# Binder notes: the KANL3/Tex30 hydrolase-like domain

## The target and its site

The target is a KANL3/Tex30 alpha/beta hydrolase-like domain-containing protein from an unclassified Synechococcus. The binder is a 93-residue minibinder. Every structure and every outcome on this page is computed; none has been measured in a laboratory.

Target sequence: MPVLQEAFRQQARLEQTEHPDRPLFIGGKSMGGRAASLLADELTASDGVRGCLCLGYPFHPPGKPLQLRTEHLSALQTSTLILQGERDTFGRREEVETYSLSPQVQLRWIPSGDHSFKPTRSSGLSEAENWATAVALSDQFLRQLLSG

Starting design: MKPLFLINASDDDEDGFPLLLRLLKNIPRIIKKAKEKKDEVKKEDSPLEFEVTEDGNTYKAYAFFEDGIILVIVQTEDGSVLIDLDDDDDDDD

Modelled complex:
Amino acid sequence: MPVLQEAFRQQARLEQTEHPDRPLFIGGKSMGGRAASLLADELTASDGVRGCLCLGYPFHPPGKPLQLRTEHLSALQTSTLILQGERDTFGRREEVETYSLSPQVQLRWIPSGDHSFKPTRSSGLSEAENWATAVALSDQFLRQLLSG
Amino acid sequence: MKPLFLINASDDDEDGFPLLLRLLKNIPRIIKKAKEKKDEVKKEDSPLEFEVTEDGNTYKAYAFFEDGIILVIVQTEDGSVLIDLDDDDDDDD
Repeated sequence: MPVLQEAFRQQARLEQTEHPDRPLFIGGKSMGGRAASLLADELTASDGVRGCLCLGYPFHPPGKPLQLRTEHLSALQTSTLILQGERDTFGRREEVETYSLSPQVQLRWIPSGDHSFKPTRSSGLSEAENWATAVALSDQFLRQLLSG
Repeated sequence: MKPLFLINASDDDEDGFPLLLRLLKNIPRIIKKAKEKKDEVKKEDSPLEFEVTEDGNTYKAYAFFEDGIILVIVQTEDGSVLIDLDDDDDDDD
């Protein structure tokens, strides 16, 4: 993880240097999203990161609901969007709604979605529809931050 | 695999960052291509450049070996994706 984190810092600095007029956002999928969120306040301060996007946050390992990865999320200052499947075994809706998270963390639910946003057959939704929802919610988040 | 990404948001169109999301869907193929380079990357002192073509898009990628891991950086016009090929998968399984 330390080598990956340092490479991420260097890449964020490069992106800021090459495109200083473009707002910079960070994020990741699953543990990549967790890694981005752990660096978010630092990179906001050092490189002007405007927001963080987590696609399927791994709140705890499946089957280990007490091993929470939420301590830093309770104090996070960088505006962050977490897109989470309702049935995600890394953090189901009913579990996650009990957590105390920073006001800067917006949590949005992908209906019937698992960790890859795949819905159940009985939901009447398709994986493609759920990813379209994820893209639309991500776009709304970015646009809100760009206008503010 | 657990990609990290950076997005340079421009005043682009109403669809947000669809190029980066399409790249995320193609991560398994990028990982496969990078694994074919694994021995070569470990022998070289400099990053190994290669290209990945997917759905008519060509992406420039860099792979390098540092402190026992292989990192891959894939660059696009809208940002970058970083991948740790030797990442532990205990958190996603």

The site combines a target strand, L24 to K29, with helix residues on either side. F8, Q11, A12 and E15 form one patch, while W131, V135, D139, L142 and R143 form another. Much of the surface is greasy, with charged groups around it.

In the starting design, binder strand 1 pairs with the target strand through backbone hydrogen bonds. Binder L4, F5 and L6 pack against the target, F17 reaches target L142, and L21 reaches V135. Binder strand 5 adds S80 and L82 near Q11.

## Loops, helix 1 and the C-terminal tail

The first mutant combines G16R, F17V and D67L, all in loops. G16 lightly touches target D139 and R143, F17 packs on L142, and D67 packs on V3. The mutant is far inferior by the score, and the starting design stays the running best. The model no longer settles on a placement, so there are no new contacts to compare. Valine is smaller than phenylalanine and may fill the space by L142 less well, but the three replacements cannot be separated.

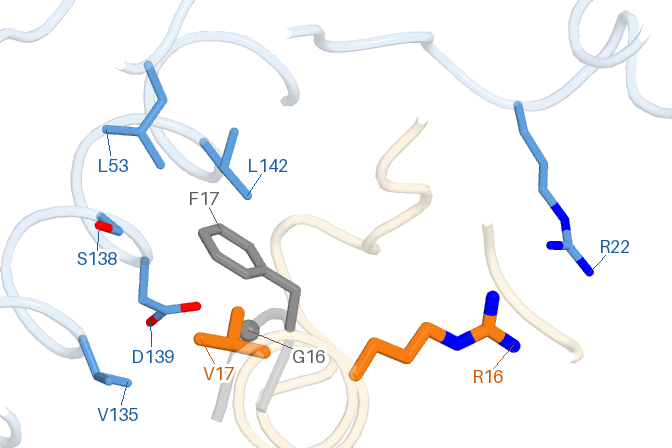
Close-up of F17V and G16R, the variant laid onto the earlier design's pose, with old side chains gray, new ones orange, and target residues including D139 and L142 blue. Each close-up shows one of several predicted models, with close polar atoms joined by dashes; the discussion ignores those that don't recur across predictions.

K25R changes a helix 1 residue with no steady target contact. This mutant is predicted to diminish binding, and it is not kept. R25 only grazes target V135, the pose shifts, and binder S80 loses its hydrogen bond and packing at Q11, though L21 gains D139. Since arginine keeps the positive charge, the shift is a likelier cause than the new side chain's chemistry.

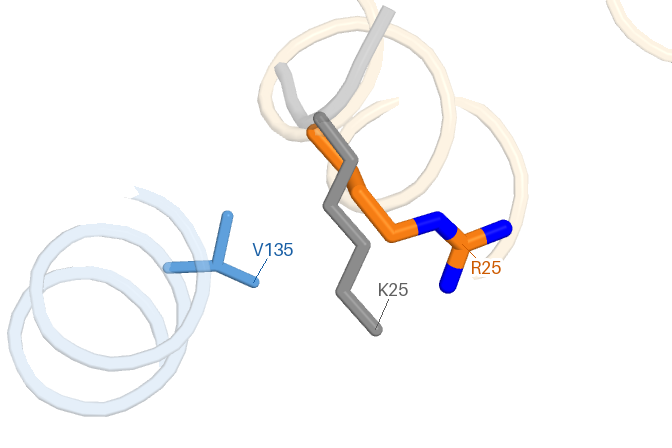
Close-up of K25R, the old binder laid onto the new pose, with target V135.

D92F alters the tail, where D92 hydrogen-bonds to target S30. By the score the mutant is level with the running best, which stays unchanged. F92 finds no steady partner, so the lost hydrogen bond probably counts for little here.

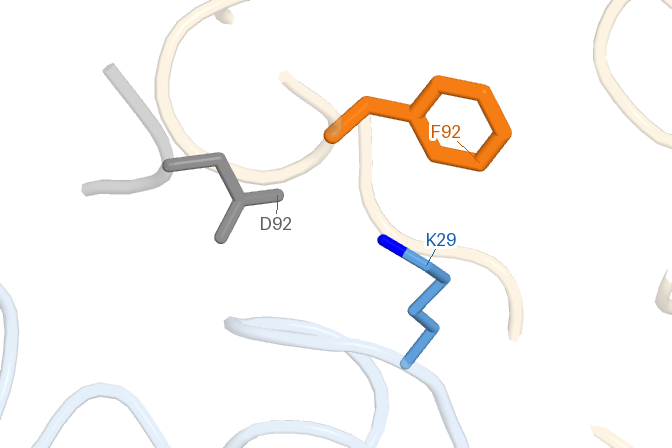
Close-up of D92F, the old binder laid onto the new pose, with target K29.

## Strand 1 and the strands beside it

Another mutant pairs L6I in strand 1 with D93N in the tail. L6 packs on target F8, Q11, A12, L24 and I26; D93 has no steady contact. The pair is expected to enhance affinity, and both replacements carry forward. I6 keeps F8, Q11 and A12 and adds E15, but gives up L24 and I26. The backbone of N93 hydrogen-bonds to R69, and binder N8 gains a hydrogen bond to R22. Isoleucine stays as greasy as leucine, which suits this patch, but the credit cannot be divided between the two changes.

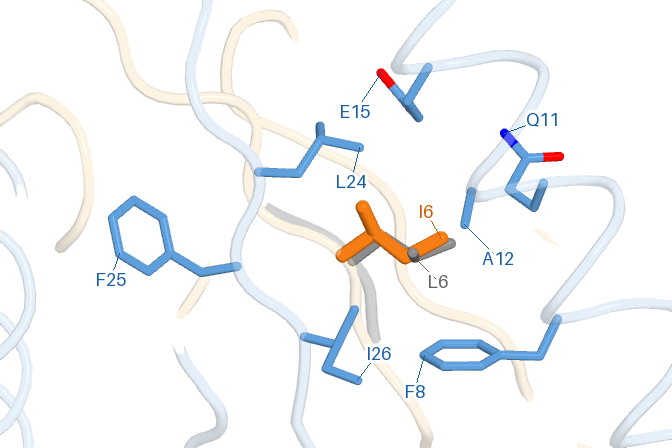
Close-up of L6I, with target F8, Q11, A12, E15, L24, F25 and I26.

P3I acts near the start of strand 1, where P3 shares a backbone hydrogen bond with target K29 and packs on it. The mutant is superior by the score and becomes the running best. I3 keeps the backbone bond, while binder K2 and D84 both gain packing on target L4. Isoleucine generally sits more easily in a strand than proline, which may help the neighbors settle.

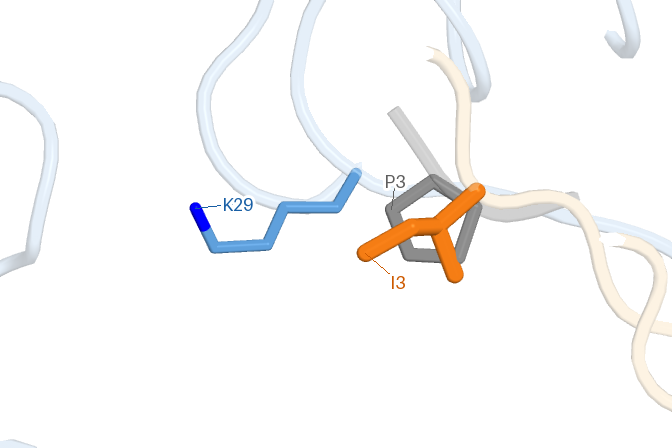
Close-up of P3I, with target K29.

L82F enlarges a strand 5 side chain that packs on target A7, F8 and Q11. It is predicted to diminish binding, so L82 stays. F82 holds the same three contacts, and the backbone of binder D13 gains a hydrogen bond to R143. However, I6 loses E15, I73 loses Q11, and S80 loses its hydrogen bond to Q11. The bulkier ring probably crowds its neighbors.

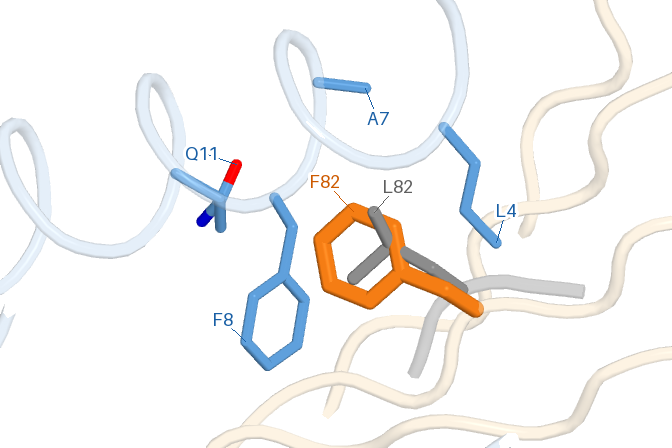
Close-up of L82F, with target L4, A7, F8 and Q11.

One mutant joins K2G, Q75E and N93D. K2 packs on target L4 and M31, Q75 lightly touches Q11 and L14, and N93 brushes R69. The score hardly moves, and none of the three is adopted. G2 has only slight contact with L4 and G32, and D93 has none that lasts, but E75 hydrogen-bonds to Q11 and binder F17 reaches F25. Gains and losses may cancel, though the bundle hides each share.

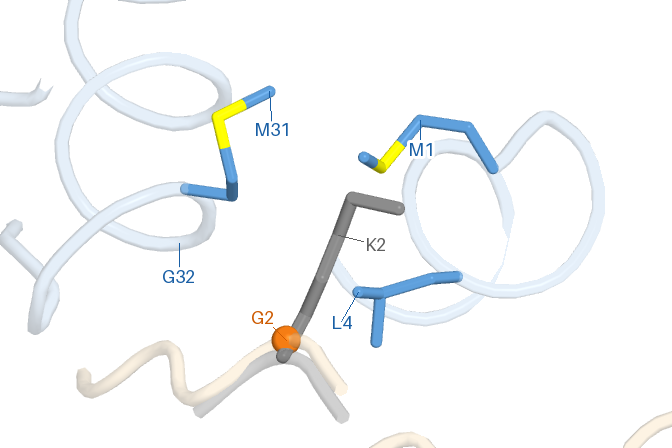
Close-up of K2G, with target M1, L4, M31 and G32.

L4I replaces a strand 1 leucine that packs on target L4, F8, G32, A35 and A36. No real change in affinity is expected, and binder L4 is retained. I4 keeps target L4, F8 and G32 but loses both alanines. The two side chains are similar in size and greasiness, which probably explains the tie.

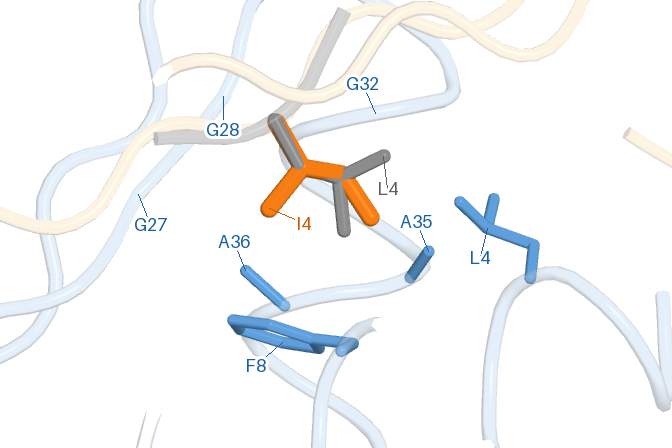
Close-up of L4I, with target L4, F8, G27, G28, G32, A35 and A36.

## The middle of strand 1 and the polar edge

I6S comes with D91W. I6 packs on target F8, Q11, A12 and E15, while D91 has no steady contact. The mutant is predicted to diminish binding by a large margin, and the running best stands. S6 packs on F8 and G32 and makes backbone hydrogen bonds with G27 and K29; W91 finds M31, and L82 finds target L4. Elsewhere, binder L4 loses A36, L21 loses V135, and S80 loses its packing on Q11. Serine is small and polar, so it probably fills the greasy patch poorly, but D91W may also contribute.

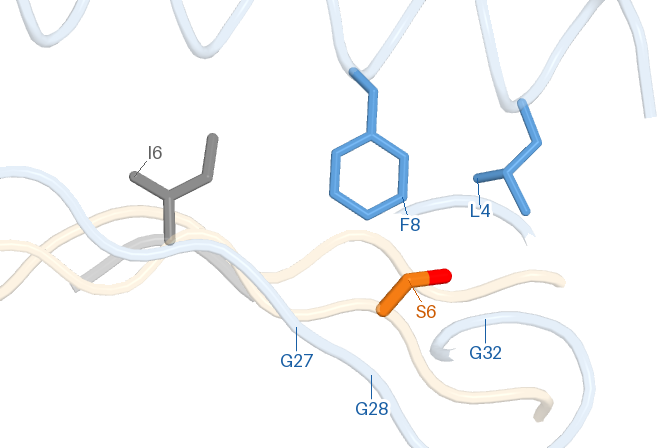
Close-up of I6S, the old binder laid onto the new pose, with target L4, F8, G27, G28 and G32.

K2L and I6D form another double mutant. K2 packs on target L4 and M31, and I6 sits against F8, Q11, A12 and E15. By the score it is far inferior, and neither change is kept. The model gives no dependable placement for either new residue. A negative charge beside F8, A12 and the like-charged E15 is a plausible cause, though K2L is not ruled out.

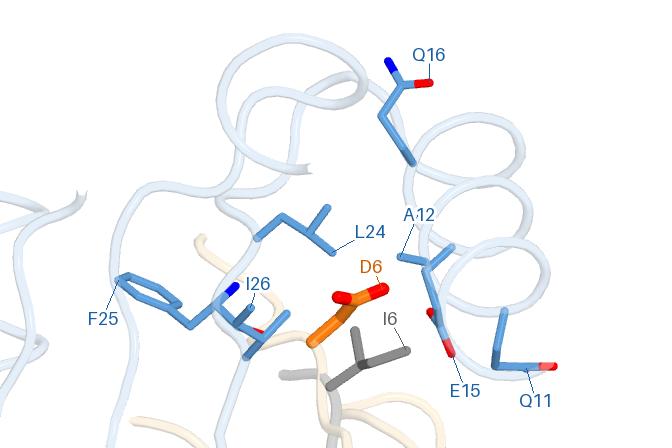
Close-up of I6D, the variant laid onto the earlier design's pose, with target Q11, A12, E15, Q16, L24, F25 and I26.

The polar edge changes in a triple mutant: N8E, E77R and S80H. N8 hydrogen-bonds to target E15, uses its backbone to bond to R22, and packs on E15, R22 and L24. The backbone of E77 also bonds to R22, and S80 hydrogen-bonds to Q11 and E15. The triple is expected to reduce affinity severely, and the running best is unchanged. No reliable pose remains. N8E brings a negative charge towards E15, and E77R a positive one towards R22; either repulsion could matter, but the bundle does not show which.

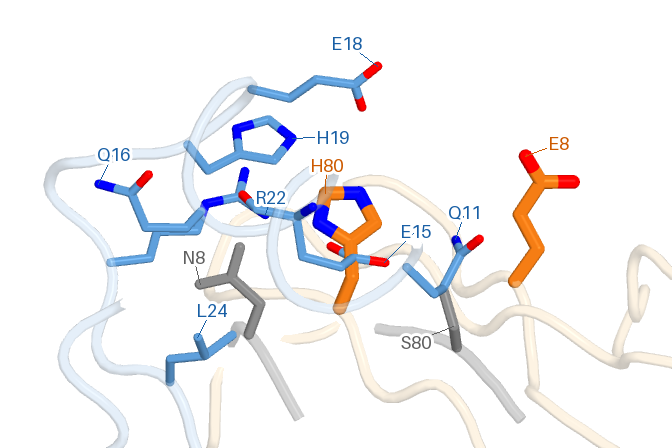
Close-up of S80H and N8E, the variant laid onto the earlier design's pose, with target Q11, E15, H19, R22 and L24 among the residues shown.

## The loop before helix 1 and the end of strand 1

E14R reverses a charge in the loop before helix 1, where the backbone of E14 hydrogen-bonds to target R143. The mutant is predicted to boost binding, and R14 carries forward. R14 lightly touches D139, R143 and L146. Binder F17 trades L142 for L55 and V135, L21 gains W131, and E66 and D67 lose V3. Attraction to the negative D139 may help, but such light contact does not fully explain the gain.

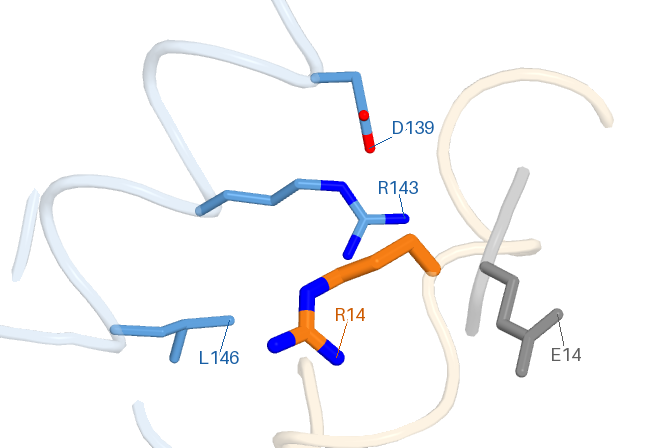
Close-up of E14R, the old binder laid onto the new pose, with target D139, R143 and L146.

A9L, K25R and L71F are made together. A9 shares a backbone hydrogen bond with target P23 and packs on F25 and L146; K25 has no steady contact; L71 lightly touches target L4 and A7. The mutant is inferior by the score, and all three are dropped. L9 keeps F25 but loses the backbone bond, R25 still has no steady contact, and F71 packs on V3 and L4. E66 and D67 regain V3 and L82 reaches target L4, while F17 loses L55 and D84 loses L4. The missing backbone bond may be part of the cost, but no single replacement can be blamed.

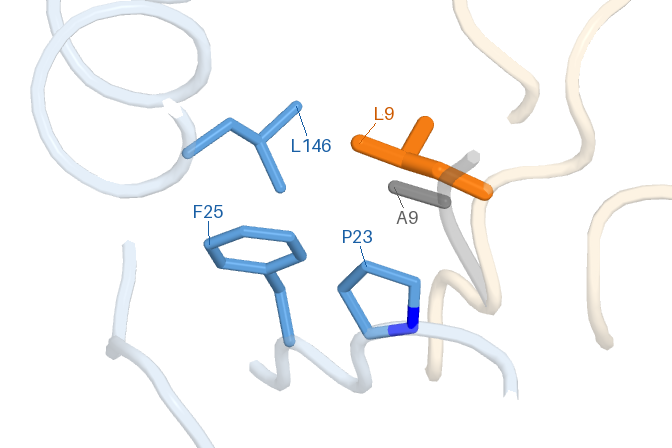
Close-up of A9L, with target P23, F25 and L146.

## Strands 1 and 5, then helix 1

A triple mutant brings I6L, L82T and D84V. I6 packs on target F8, Q11, A12 and E15, L82 on A7, F8 and Q11, and D84 on L4. It is superior by the score, and all three replacements join the running best. L6 contacts F8, Q11, A12, L24 and I26; T82 hydrogen-bonds to E15; V84 packs on F8. The pose shifts, and F17 moves from L53, L55 and V135 to L142 and R143, with a backbone hydrogen bond to D139. A polar group near E15 and an uncharged one against F8 both make sense, but their shares are unresolved.

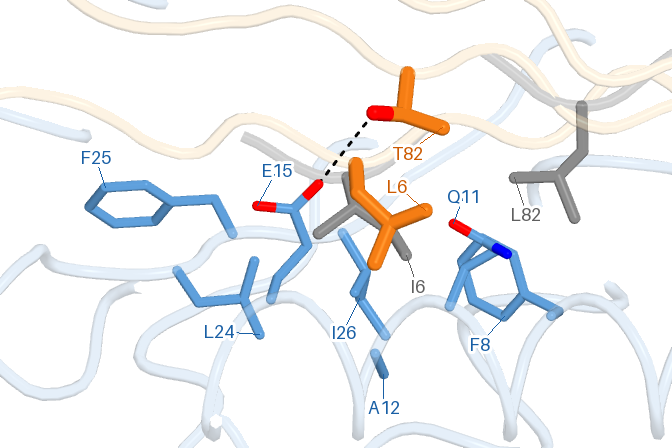
Close-up of I6L and L82T, with target F8, Q11, A12, E15, L24, F25 and I26.

A9L is now made alone, at a position that shares a backbone hydrogen bond with target P23. The result is a tie, and A9 stays. L9 keeps that bond and packs on P23, F25 and L142, while N8 loses H19. The larger greasy side chain adds contacts without a clear predicted benefit.

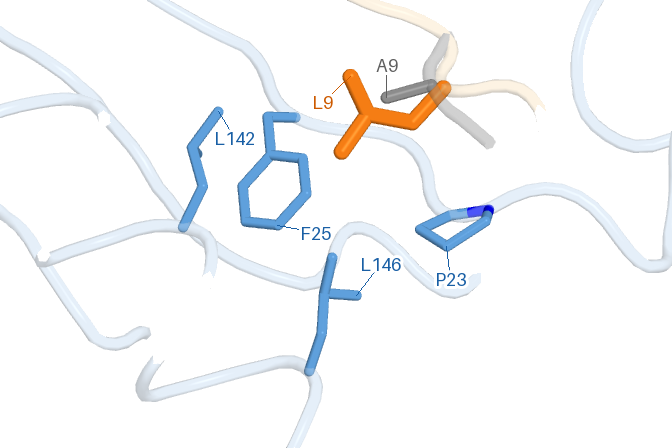
Close-up of A9L, with target P23, F25, L142 and L146.

K25R also appears alone; K25 now packs on target W131. Predicted affinity stays about where it was, and K25 is retained. R25 packs on W131 too. Both side chains are long and positively charged, so a near-equal result is reasonable.

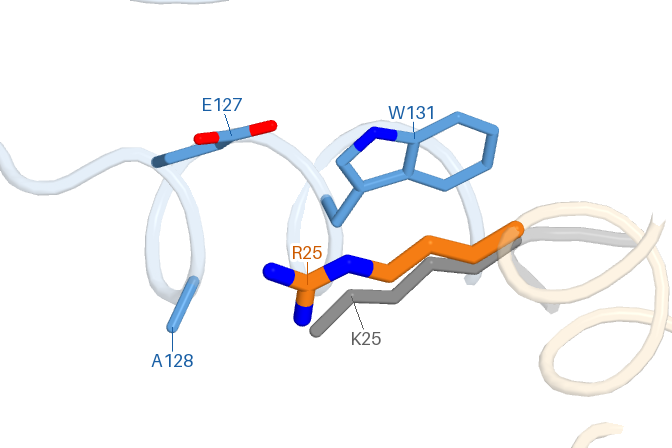
Close-up of K25R, with target E127, A128 and W131.

L6I revisits the middle of strand 1, where L6 packs on target F8, Q11, A12, L24 and I26. The score barely separates the mutant from the running best, which keeps L6. I6 holds F8, Q11, A12 and L24, swaps I26 for E15, and leaves N8 packing on L24. Two greasy side chains of equal size probably serve this patch about equally well.

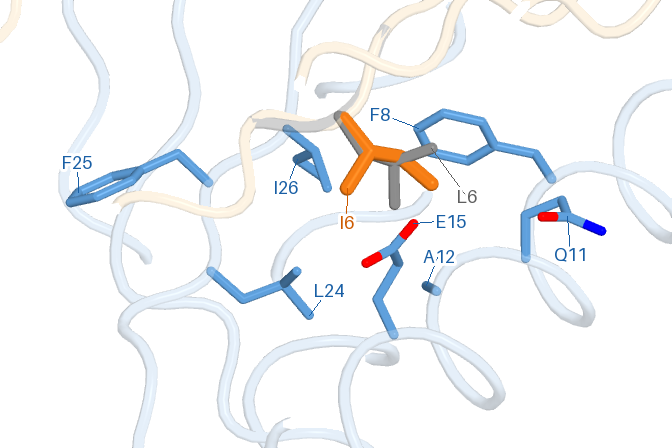
Close-up of L6I, with target F8, Q11, A12, E15, L24, F25 and I26.

## The overall best

The best design is the one formed by I6L, L82T and D84V. Relative to the start it carries P3I, E14R, L82T, D84V and D93N, with leucine back at position 6. It is far superior to the starting design by the score, and its modelled interface is confident.

Final design: MKILFLINASDDDRDGFPLLLRLLKNIPRIIKKAKEKKDEVKKEDSPLEFEVTEDGNTYKAYAFFEDGIILVIVQTEDGSVTIVLDDDDDDDN

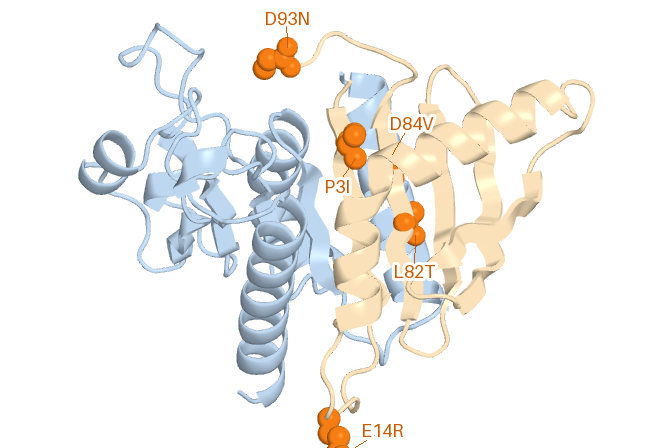
The whole final complex, with the target pale blue, the binder pale orange, and the side chains that differ from the start as orange spheres.

## What this target wants from a binder

The predictions favor a strand that pairs with target residues 25 to 29 and places greasy side chains on the surface around it. Binder positions 4 and 6 sit at the center of this. Leucine and isoleucine score alike at both when exchanged singly, while the mutants with serine or aspartate at position 6 fall far behind, though each has a companion change. F5, which packs on G27, G28, L53 and L55, is never varied, so its importance is inferred from contacts alone.

At position 3, isoleucine is favored over proline. Position 9 tolerates alanine or leucine when the backbone bond to P23 survives. Near E15 and R22, small polar side chains such as N8, S80 and T82 look suitable; like charges facing these residues are best avoided, though that warning rests on a bundled mutant.

Around the second helix patch, F17 and L21 supply greasy contact. R14 is favored over glutamate, and position 25 accepts lysine or arginine in the final setting. On strand 5, the larger phenylalanine at position 82 is disfavored, while T82 and V84 arrive together in a better design, so their separate values remain open. In the tail, D92 forms a salt bridge with R69 in the final model, yet its replacement in the starting design costs nothing clear. The tail therefore looks secondary to the strand and the greasy patches.